# Antibody Fv mutants against a phage zinc finger protein

Target, a DNA-binding phage zinc finger domain-containing protein, its residues written below without a prefix: MADTETEPQDYARGAQWHAKQARARKEWKRLRELANTVPCPLPPKGCGMTAGQTCVTRFTGEKPTRLKNLPAHPSRIALAEKVNQL

Starting antibody, heavy chain (H:) and light chain (L:), each numbered sequentially from its first residue: VH: EVQLVQSGAEVKKPGDSLKISCKGSGYNVTDSDIGWVRQKPGKGLEWMGIIDFKYGDTRYSPSSLGQVSISVDKSISTAYLQWSSLKASDTAMYYCARTQESVTRRRAHSYMDYWGQGTLVTVSS VL: QSVLTQPPSVSAAPGQKVTISCSGSNSKKPIYYASWYQQLPETAPKLLIYESTKRHSGIPDRFSGSKSGTSATLGITGLQTGDEADYYCGTWDYSLSAFVFGTGTKVTVL

Predicted starting complex, target first:
Amino acid sequence: MADTETEPQDYARGAQWHAKQARARKEWKRLRELANTVPCPLPPKGCGMTAGQTCVTRFTGEKPTRLKNLPAHPSRIALAEKVNQL
Amino acid sequence: EVQLVQSGAEVKKPGDSLKISCKGSGYNVTDSDIGWVRQKPGKGLEWMGIIDFKYGDTRYSPSSLGQVSISVDKSISTAYLQWSSLKASDTAMYYCARTQESVTRRRAHSYMDYWGQGTLVTVSS
Amino acid sequence: QSVLTQPPSVSAAPGQKVTISCSGSNSKKPIYYASWYQQLPETAPKLLIYESTKRHSGIPDRFSGSKSGTSATLGITGLQTGDEADYYCGTWDYSLSAFVFGTGTKVTVL
């Protein structure tokens, strides 16, 4: 009938998945906040947004939009880490 | 002793293809970008574009986009500027320049600290 | 639009000072930081000044840069015959996402 070992193990896997998602969202927010402490590097490495402004897509004749899958350009994160000695 | 050494002068006809080179030495080429600058006879400097040597990402000026191609070969520390079909209006001196970026509080600043000797390209019918 | 305006020429006697202005043509495009380049006759350009005011390695202190509001200025004191050259400013144009040079200034030593 009921399998208590299976139910606790299934609940633990679900909780583990939620904890991983929460850590990923927290890290994503941390990286965006960190990146926004510095200006974004100029194209082609980044987007050139000023400090305090969130990164946008690099221009090639299209309207700039927020990055879909990244908190900031990787070059901006690397710069922020260097400046803050992280 | 940073050096940028460019390929020799070229005399071409309209419609010819061409690839000129810029080889960097005396520094780690992956730490900086290479820009290309043209100077038509008797005219000023015109920025054409830039390439990230490490990743190969490019940015072109509006006038150069779709007209030329910038590329790199990391294994020999060399950047290239390439035309598929030259025009007489492409007659110019072409410089490569090492492009650096410095960070201020609010904005990045771009500047070209070392320049190649130039490659004269003459396109005449 | 993609042009930084400079005077076409300036001249002075040896030992005197010249200044060269650099400004954006469309008033909504300030020059935040400038670099300055010297092109001696028949040679490649050479960096003089970056970040508007910092001299590149090996550049004598008679070359100076400043910025004022939306423009930049190069100063050359103690003018020498070896300073006869074309001088260009340059900056990143954020609206174009491209680097732009000024129109160039010919310096003549009288």

Every structure and every outcome on this page was computed; nothing was measured at the bench.

## CDR-H3 and CDR-H2

The first mutant carried two CDR-H3 mutations, phenylalanine in place of H:Glu101 and aspartate in place of H:Arg107. Together they were predicted to be strongly deleterious, so the starting design remained the running best. H:Glu101 had packed against the target's Pro41 and Leu42 and hydrogen-bonded to the backbone of Leu42, while H:Arg107 had packed on Thr50. Neither new residue could be placed reliably. Phenylalanine cannot replace a carboxylate's hydrogen bond, which may have contributed, but the pair does not show which mutation did the harm.

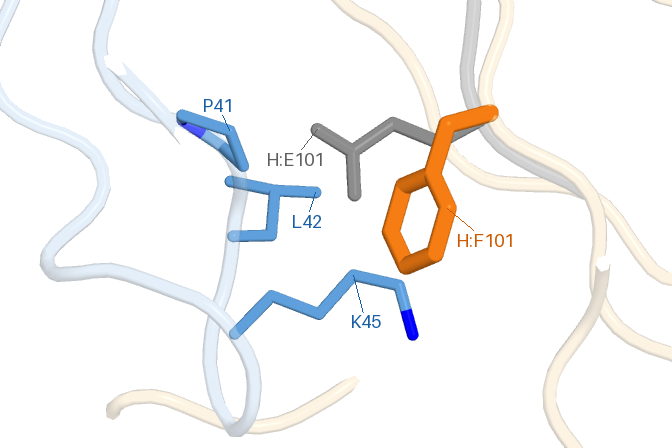
Phenylalanine in place of H:Glu101, with the old side chain in gray, the new one in orange and the target's Pro41, Leu42 and Lys45 in blue. Each close-up shows one of several predicted models, with close polar atoms joined by dashes; the text follows the consensus of the predictions, so the two can differ.

The next mutant had lysine in place of H:Arg59, in CDR-H2. The predicted effect was neutral, and the running best stayed as it was. The arginine had packed on the target's Pro43 and hydrogen-bonded to the backbone of Phe59. Lysine kept the proline contact but lost the hydrogen bond, so that bond probably counted for little.

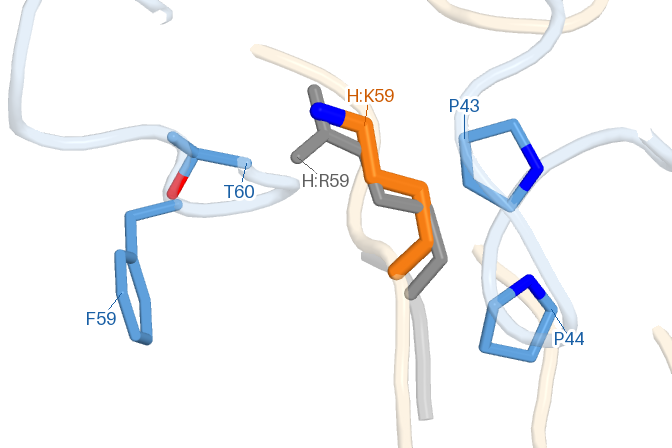
Lysine in place of H:Arg59, shown with the target's Pro43, Pro44, Phe59 and Thr60.

Valine in place of H:Thr58, also in CDR-H2, was computed to make no real difference and was not carried forward. Both side chains only grazed the target's Pro44. L:Tyr94 lost its packing on Leu42 in this model, without a visible penalty. A residue so marginal to the interface likely has little influence through its polarity.

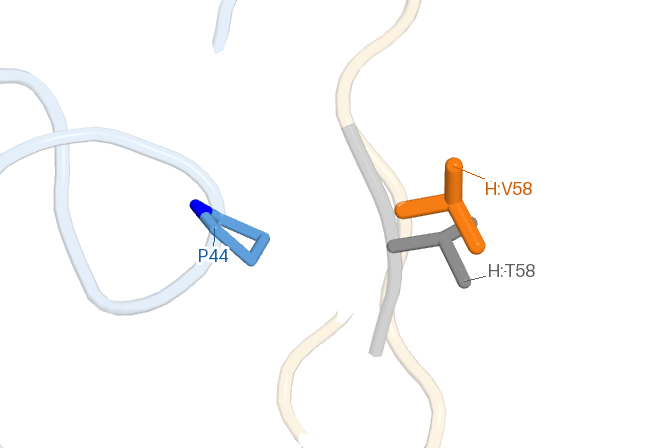
Valine in place of H:Thr58, shown beside the target's Pro44.

Back in CDR-H3, a double mutant put glycine in place of H:Arg106 and lysine in place of H:Arg107. The modelled interaction got weaker, and the running best was kept. H:Arg106 had shared a backbone-to-backbone hydrogen bond with the target's Ala51, and H:Arg107 had packed on Thr50; neither contact was reliably modelled afterwards. Glycine's extra flexibility may have unsettled the loop, though this pair cannot separate the two mutations.

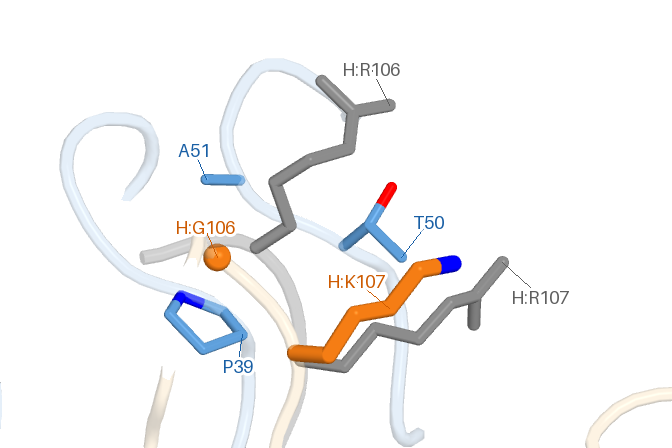
Glycine in place of H:Arg106 and lysine in place of H:Arg107, shown with the target's Pro39, Thr50 and Ala51.

## CDR-L3, CDR-H2 and H:Glu101

In the light chain, leucine in place of L:Tyr94 was predicted to be neutral, so the tyrosine stayed. The tyrosine had packed on the target's Leu42. Leucine packed instead on Gly48 and Arg58, and its backbone hydrogen-bonded to Arg58. Elsewhere, H:Arg59 gained a hydrogen bond to Thr60, and H:Leu65 packed on the same threonine. The new contacts presumably just offset the lost one.

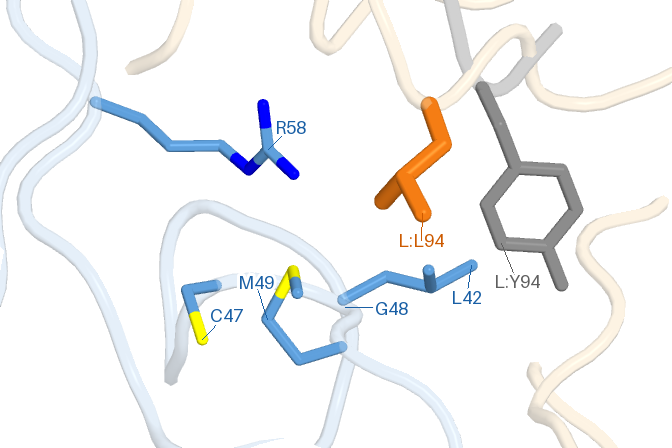
Leucine in place of L:Tyr94, shown with the target's Leu42, Cys47, Gly48, Met49 and Arg58.

Glycine in place of H:Asp57, in CDR-H2, was predicted to be beneficial and became part of the running best. The aspartate had packed on the target's Pro44, which glycine scarcely reached. Nearby, H:Arg59 now hydrogen-bonded to the backbone of Arg58 and H:Leu65 packed on Thr60, while L:Tyr94 lost Leu42. A charged carboxylate has little to gain from a nonpolar proline, so giving it up may have cost little; the gain itself is only partly explained by the new contacts.

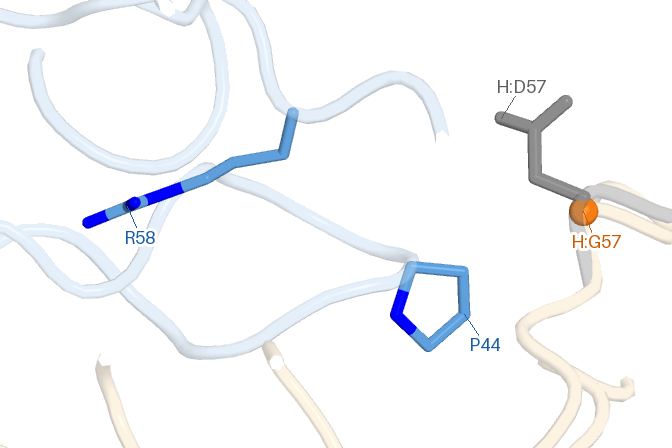
Glycine in place of H:Asp57, shown with the target's Pro44 and Arg58.

Tryptophan in place of H:Glu101 came next, alone this time. It was computed to be highly unfavorable, and the glutamate was retained. That glutamate still packed on the target's Pro41 and Leu42 and hydrogen-bonded to the backbone of Leu42, whereas the tryptophan had no dependable position. The likely reason is that a bulky aromatic ring cannot stand in for a compact, negatively charged side chain here.

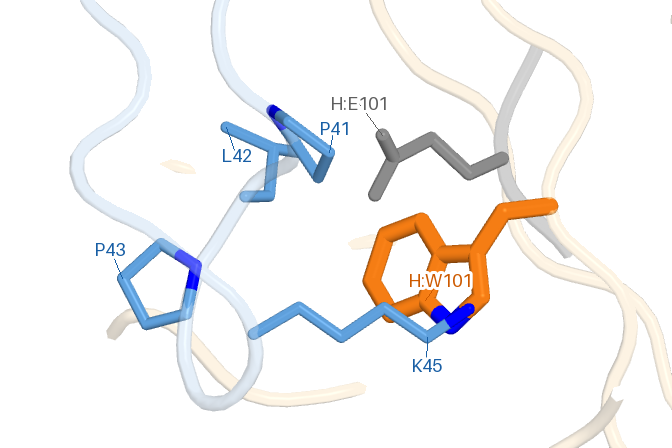
Tryptophan in place of H:Glu101, shown with the target's Pro41, Leu42, Pro43 and Lys45.

With glycine now at H:57, alanine in place of H:Gly57 was tested. The predicted effect was close to zero, and glycine was kept. Alanine's methyl group restored packing on the target's Pro44, yet the outcome did not move, which suggests that this contact was worth little.

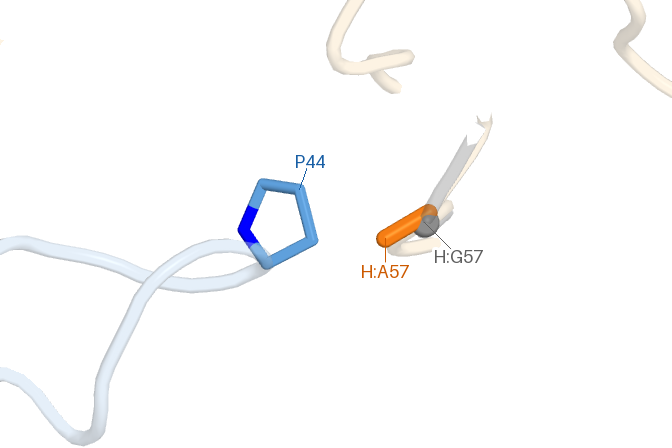
Alanine in place of H:Gly57, shown beside the target's Pro44.

Tyrosine in place of H:Arg59 followed, and its predicted effect was positive: it joined H:Gly57 in the running best. The arginine had packed on the target's Pro43 and hydrogen-bonded to the Arg58 backbone and to Thr60. Tyrosine instead packed across Pro43, Pro44, Arg58 and Phe59. Around it, the backbone of H:Tyr60 hydrogen-bonded to Thr60, H:Pro62 packed on Thr60, and L:Ser97 hydrogen-bonded to Arg58. An aromatic ring probably suits this proline- and phenylalanine-lined patch better than a charged, flexible chain.

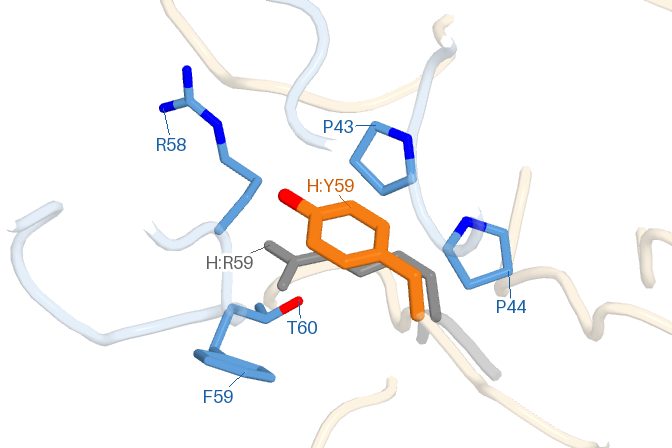
Tyrosine in place of H:Arg59, shown with the target's Pro43, Pro44, Arg58, Phe59 and Thr60.

## CDR-H3, CDR-L1 and the edge of CDR-H2

Two CDR-H3 mutations were then combined: leucine in place of H:Val103 and leucine in place of H:Ala108. Their joint effect was predicted to be neutral, and neither was carried forward. At H:103, packing on the target's Pro39 survived but that on Leu79 did not; at H:108, contact moved from Leu42 to Pro39 and Pro41. H:Arg106 gained a hydrogen bond to the Ala51 backbone, but H:Asp52 lost a salt bridge with Lys45, H:Glu101 lost Pro41 and L:Ser97 lost its packing on Arg58. Extra greasy bulk seems to have been paid for elsewhere.

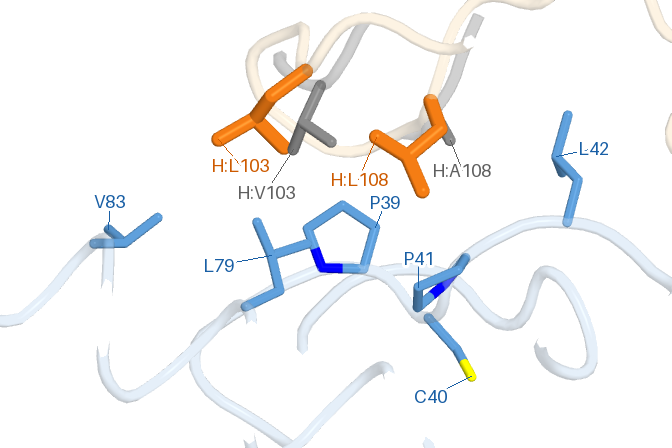
Leucine in place of both H:Val103 and H:Ala108, shown with the target's Pro39, Cys40, Pro41, Leu42, Leu79 and Val83.

Glutamine in place of H:Arg106 left the modelled interaction essentially unchanged, and the arginine stayed. The backbone-to-backbone hydrogen bond with the target's Ala51 was present before and after. Such a bond does not use the side chain, which may be why losing the positive charge mattered so little.

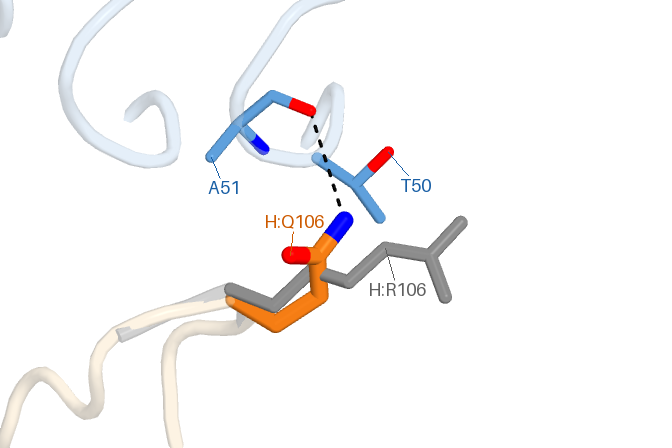
Glutamine in place of H:Arg106, shown with the target's Thr50 and Ala51.

Another double mutant had arginine in place of H:Gly57 and lysine in place of H:Glu101. It was predicted to be severely deleterious, and the running best was unchanged. Neither new side chain settled into a trustworthy position, and the glutamate's contacts with the target's Pro41 and Leu42 were lost. Reversing the charge near the target's Lys45 would be expected to cause repulsion, but the arginine's share is unknown.

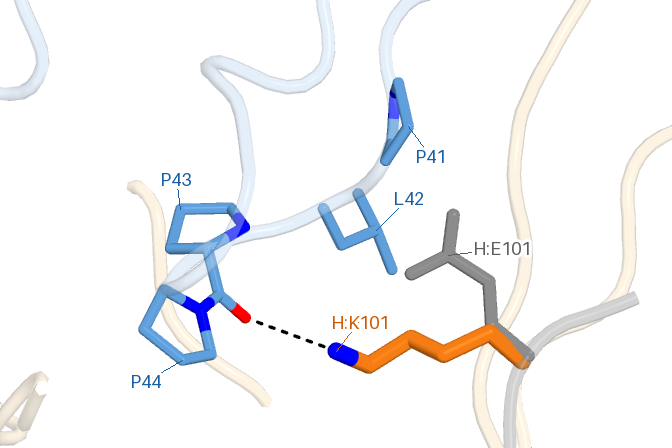
Lysine in place of H:Glu101, shown with the target's Pro41, Leu42, Pro43 and Pro44.

Tyrosine in place of H:Val103 was paired with aspartate in place of L:Tyr32, in CDR-L1. The pair was computed to be favorable, and both mutations entered the running best. Valine had packed on the target's Pro39 and Leu79; tyrosine covered those and Pro41 as well. H:Ala108 also gained Pro41, while H:Ile50 lost Pro44 and H:Asp52 lost Lys45. Position L:32 had no steady target contact with either residue. The larger aromatic surface at H:103 is a plausible source of the gain, but the mutations were not tested apart.

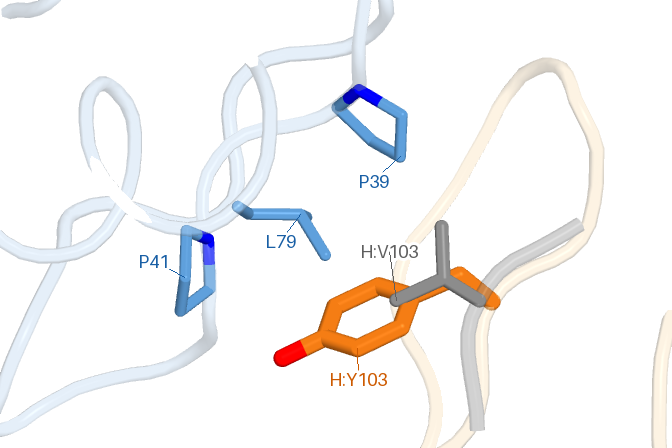
Tyrosine in place of H:Val103, shown with the target's Pro39, Pro41 and Leu79.

Lysine in place of H:Arg106 was predicted to be neutral and was not adopted. The backbone hydrogen bond to the target's Ala51 persisted, though H:Tyr103 lost its packing on Pro41. Lysine preserves the positive charge, so little change at this side chain is unsurprising.

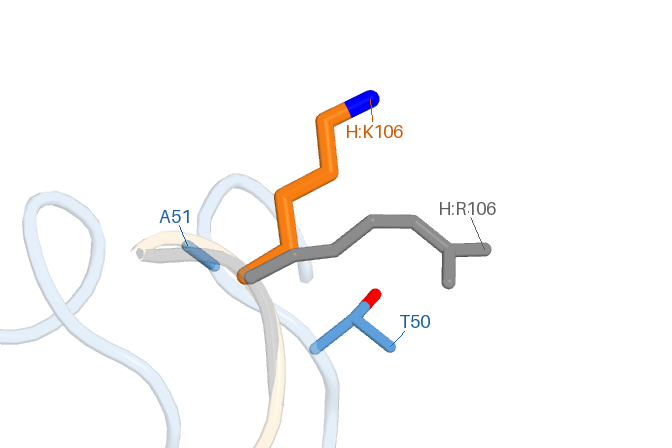
Lysine in place of H:Arg106, shown with the target's Thr50 and Ala51.

Glutamine in place of H:Arg106 was also tried in this newer background. Again the predicted change was negligible, and arginine remained. The same backbone bond to the target's Ala51 held, consistent with a side chain that contributes little.

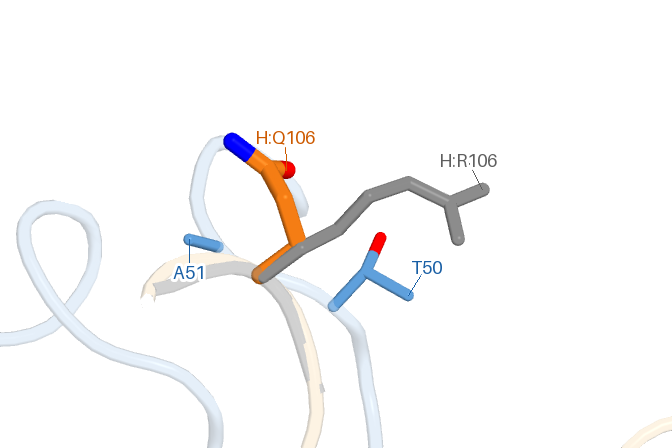
Glutamine in place of H:Arg106 in the newer background, shown with the target's Thr50 and Ala51.

Asparagine in place of H:Thr58 had no appreciable predicted effect, so threonine was kept. Like threonine, asparagine merely skimmed the target's Pro44, and a polar group probably finds little to engage there.

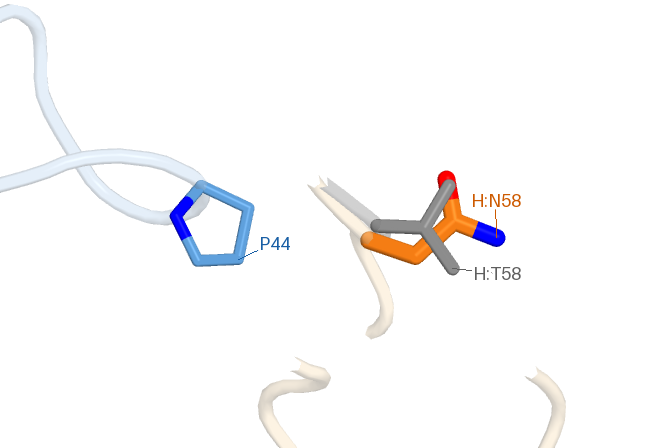
Asparagine in place of H:Thr58, shown beside the target's Pro44.

A further CDR-H3 mutant had glycine in place of H:Thr104 and lysine in place of H:Arg107. It was computed to be neutral and left the running best as it stood. Position 104 touched the target's Pro39 only lightly throughout, and lysine packed on Thr50 as arginine had. H:Ile50 regained Pro44, L:Tyr94 packed on Thr50 and L:Ser97 hydrogen-bonded to Arg58, while H:Glu101 and H:Ala108 lost Pro41. These shifts appear to have balanced out.

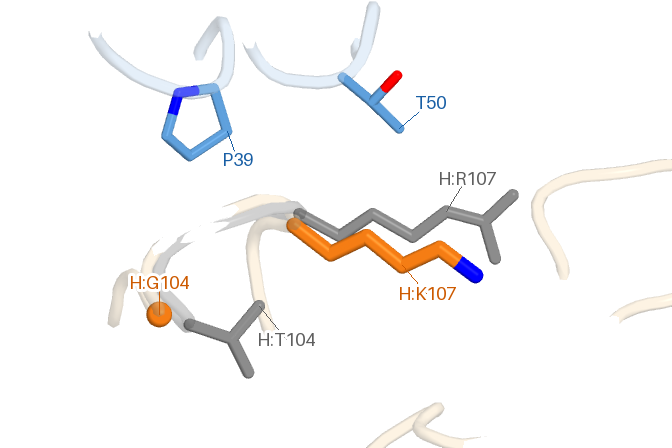
Glycine in place of H:Thr104 and lysine in place of H:Arg107, shown with the target's Pro39 and Thr50.

The overall best design therefore carried H:Gly57, H:Tyr59, H:Tyr103 and L:Asp32, and was predicted to be far better than the start.

Final antibody, heavy and light chains: VH: EVQLVQSGAEVKKPGDSLKISCKGSGYNVTDSDIGWVRQKPGKGLEWMGIIDFKYGGTYYSPSSLGQVSISVDKSISTAYLQWSSLKASDTAMYYCARTQESYTRRRAHSYMDYWGQGTLVTVSS VL: QSVLTQPPSVSAAPGQKVTISCSGSNSKKPIDYASWYQQLPETAPKLLIYESTKRHSGIPDRFSGSKSGTSATLGITGLQTGDEADYYCGTWDYSLSAFVFGTGTKVTVL

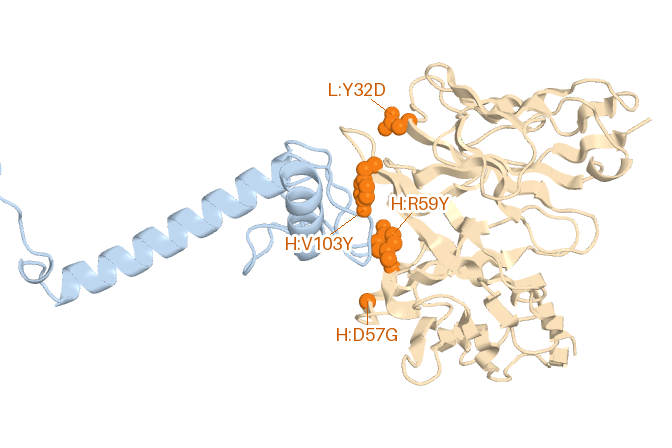
The whole final complex, with the target in pale blue, the binder in pale orange and the side chains that differ from the start as orange spheres.

## What this target wants from a binder

The predictions favored aromatic surface over the target's proline-rich loop. Tyrosine at H:59 gave the clearest case, covering Pro43, Pro44, Arg58 and Phe59, where arginine and lysine did less. Tyrosine at H:103, against Pro39, Pro41 and Leu79, looked similarly useful, with the doubt that L:Asp32 arrived alongside it.

They also favored keeping glutamate at H:101, which in the final model packed on Pro41 and Leu42, hydrogen-bonded to the Leu42 backbone and formed a salt bridge with Lys45. Tryptophan alone was strongly unfavorable there; phenylalanine and lysine also fared very badly, but in company. H:Asp33 paired with Lys45 too, and L:Trp92 packed on Leu42 and Pro43, though neither was varied.

At H:57, small and uncharged was preferred to aspartate, with glycine and alanine equivalent. H:Thr58 tolerated valine and asparagine. At H:106, arginine, lysine and glutamine were interchangeable while the backbone bond to Ala51 held; glycine is best avoided, with caution, since it was tested only beside a second mutation. Lysine at H:107 was tolerated in one pair, whereas aspartate there remains suspect but unproven.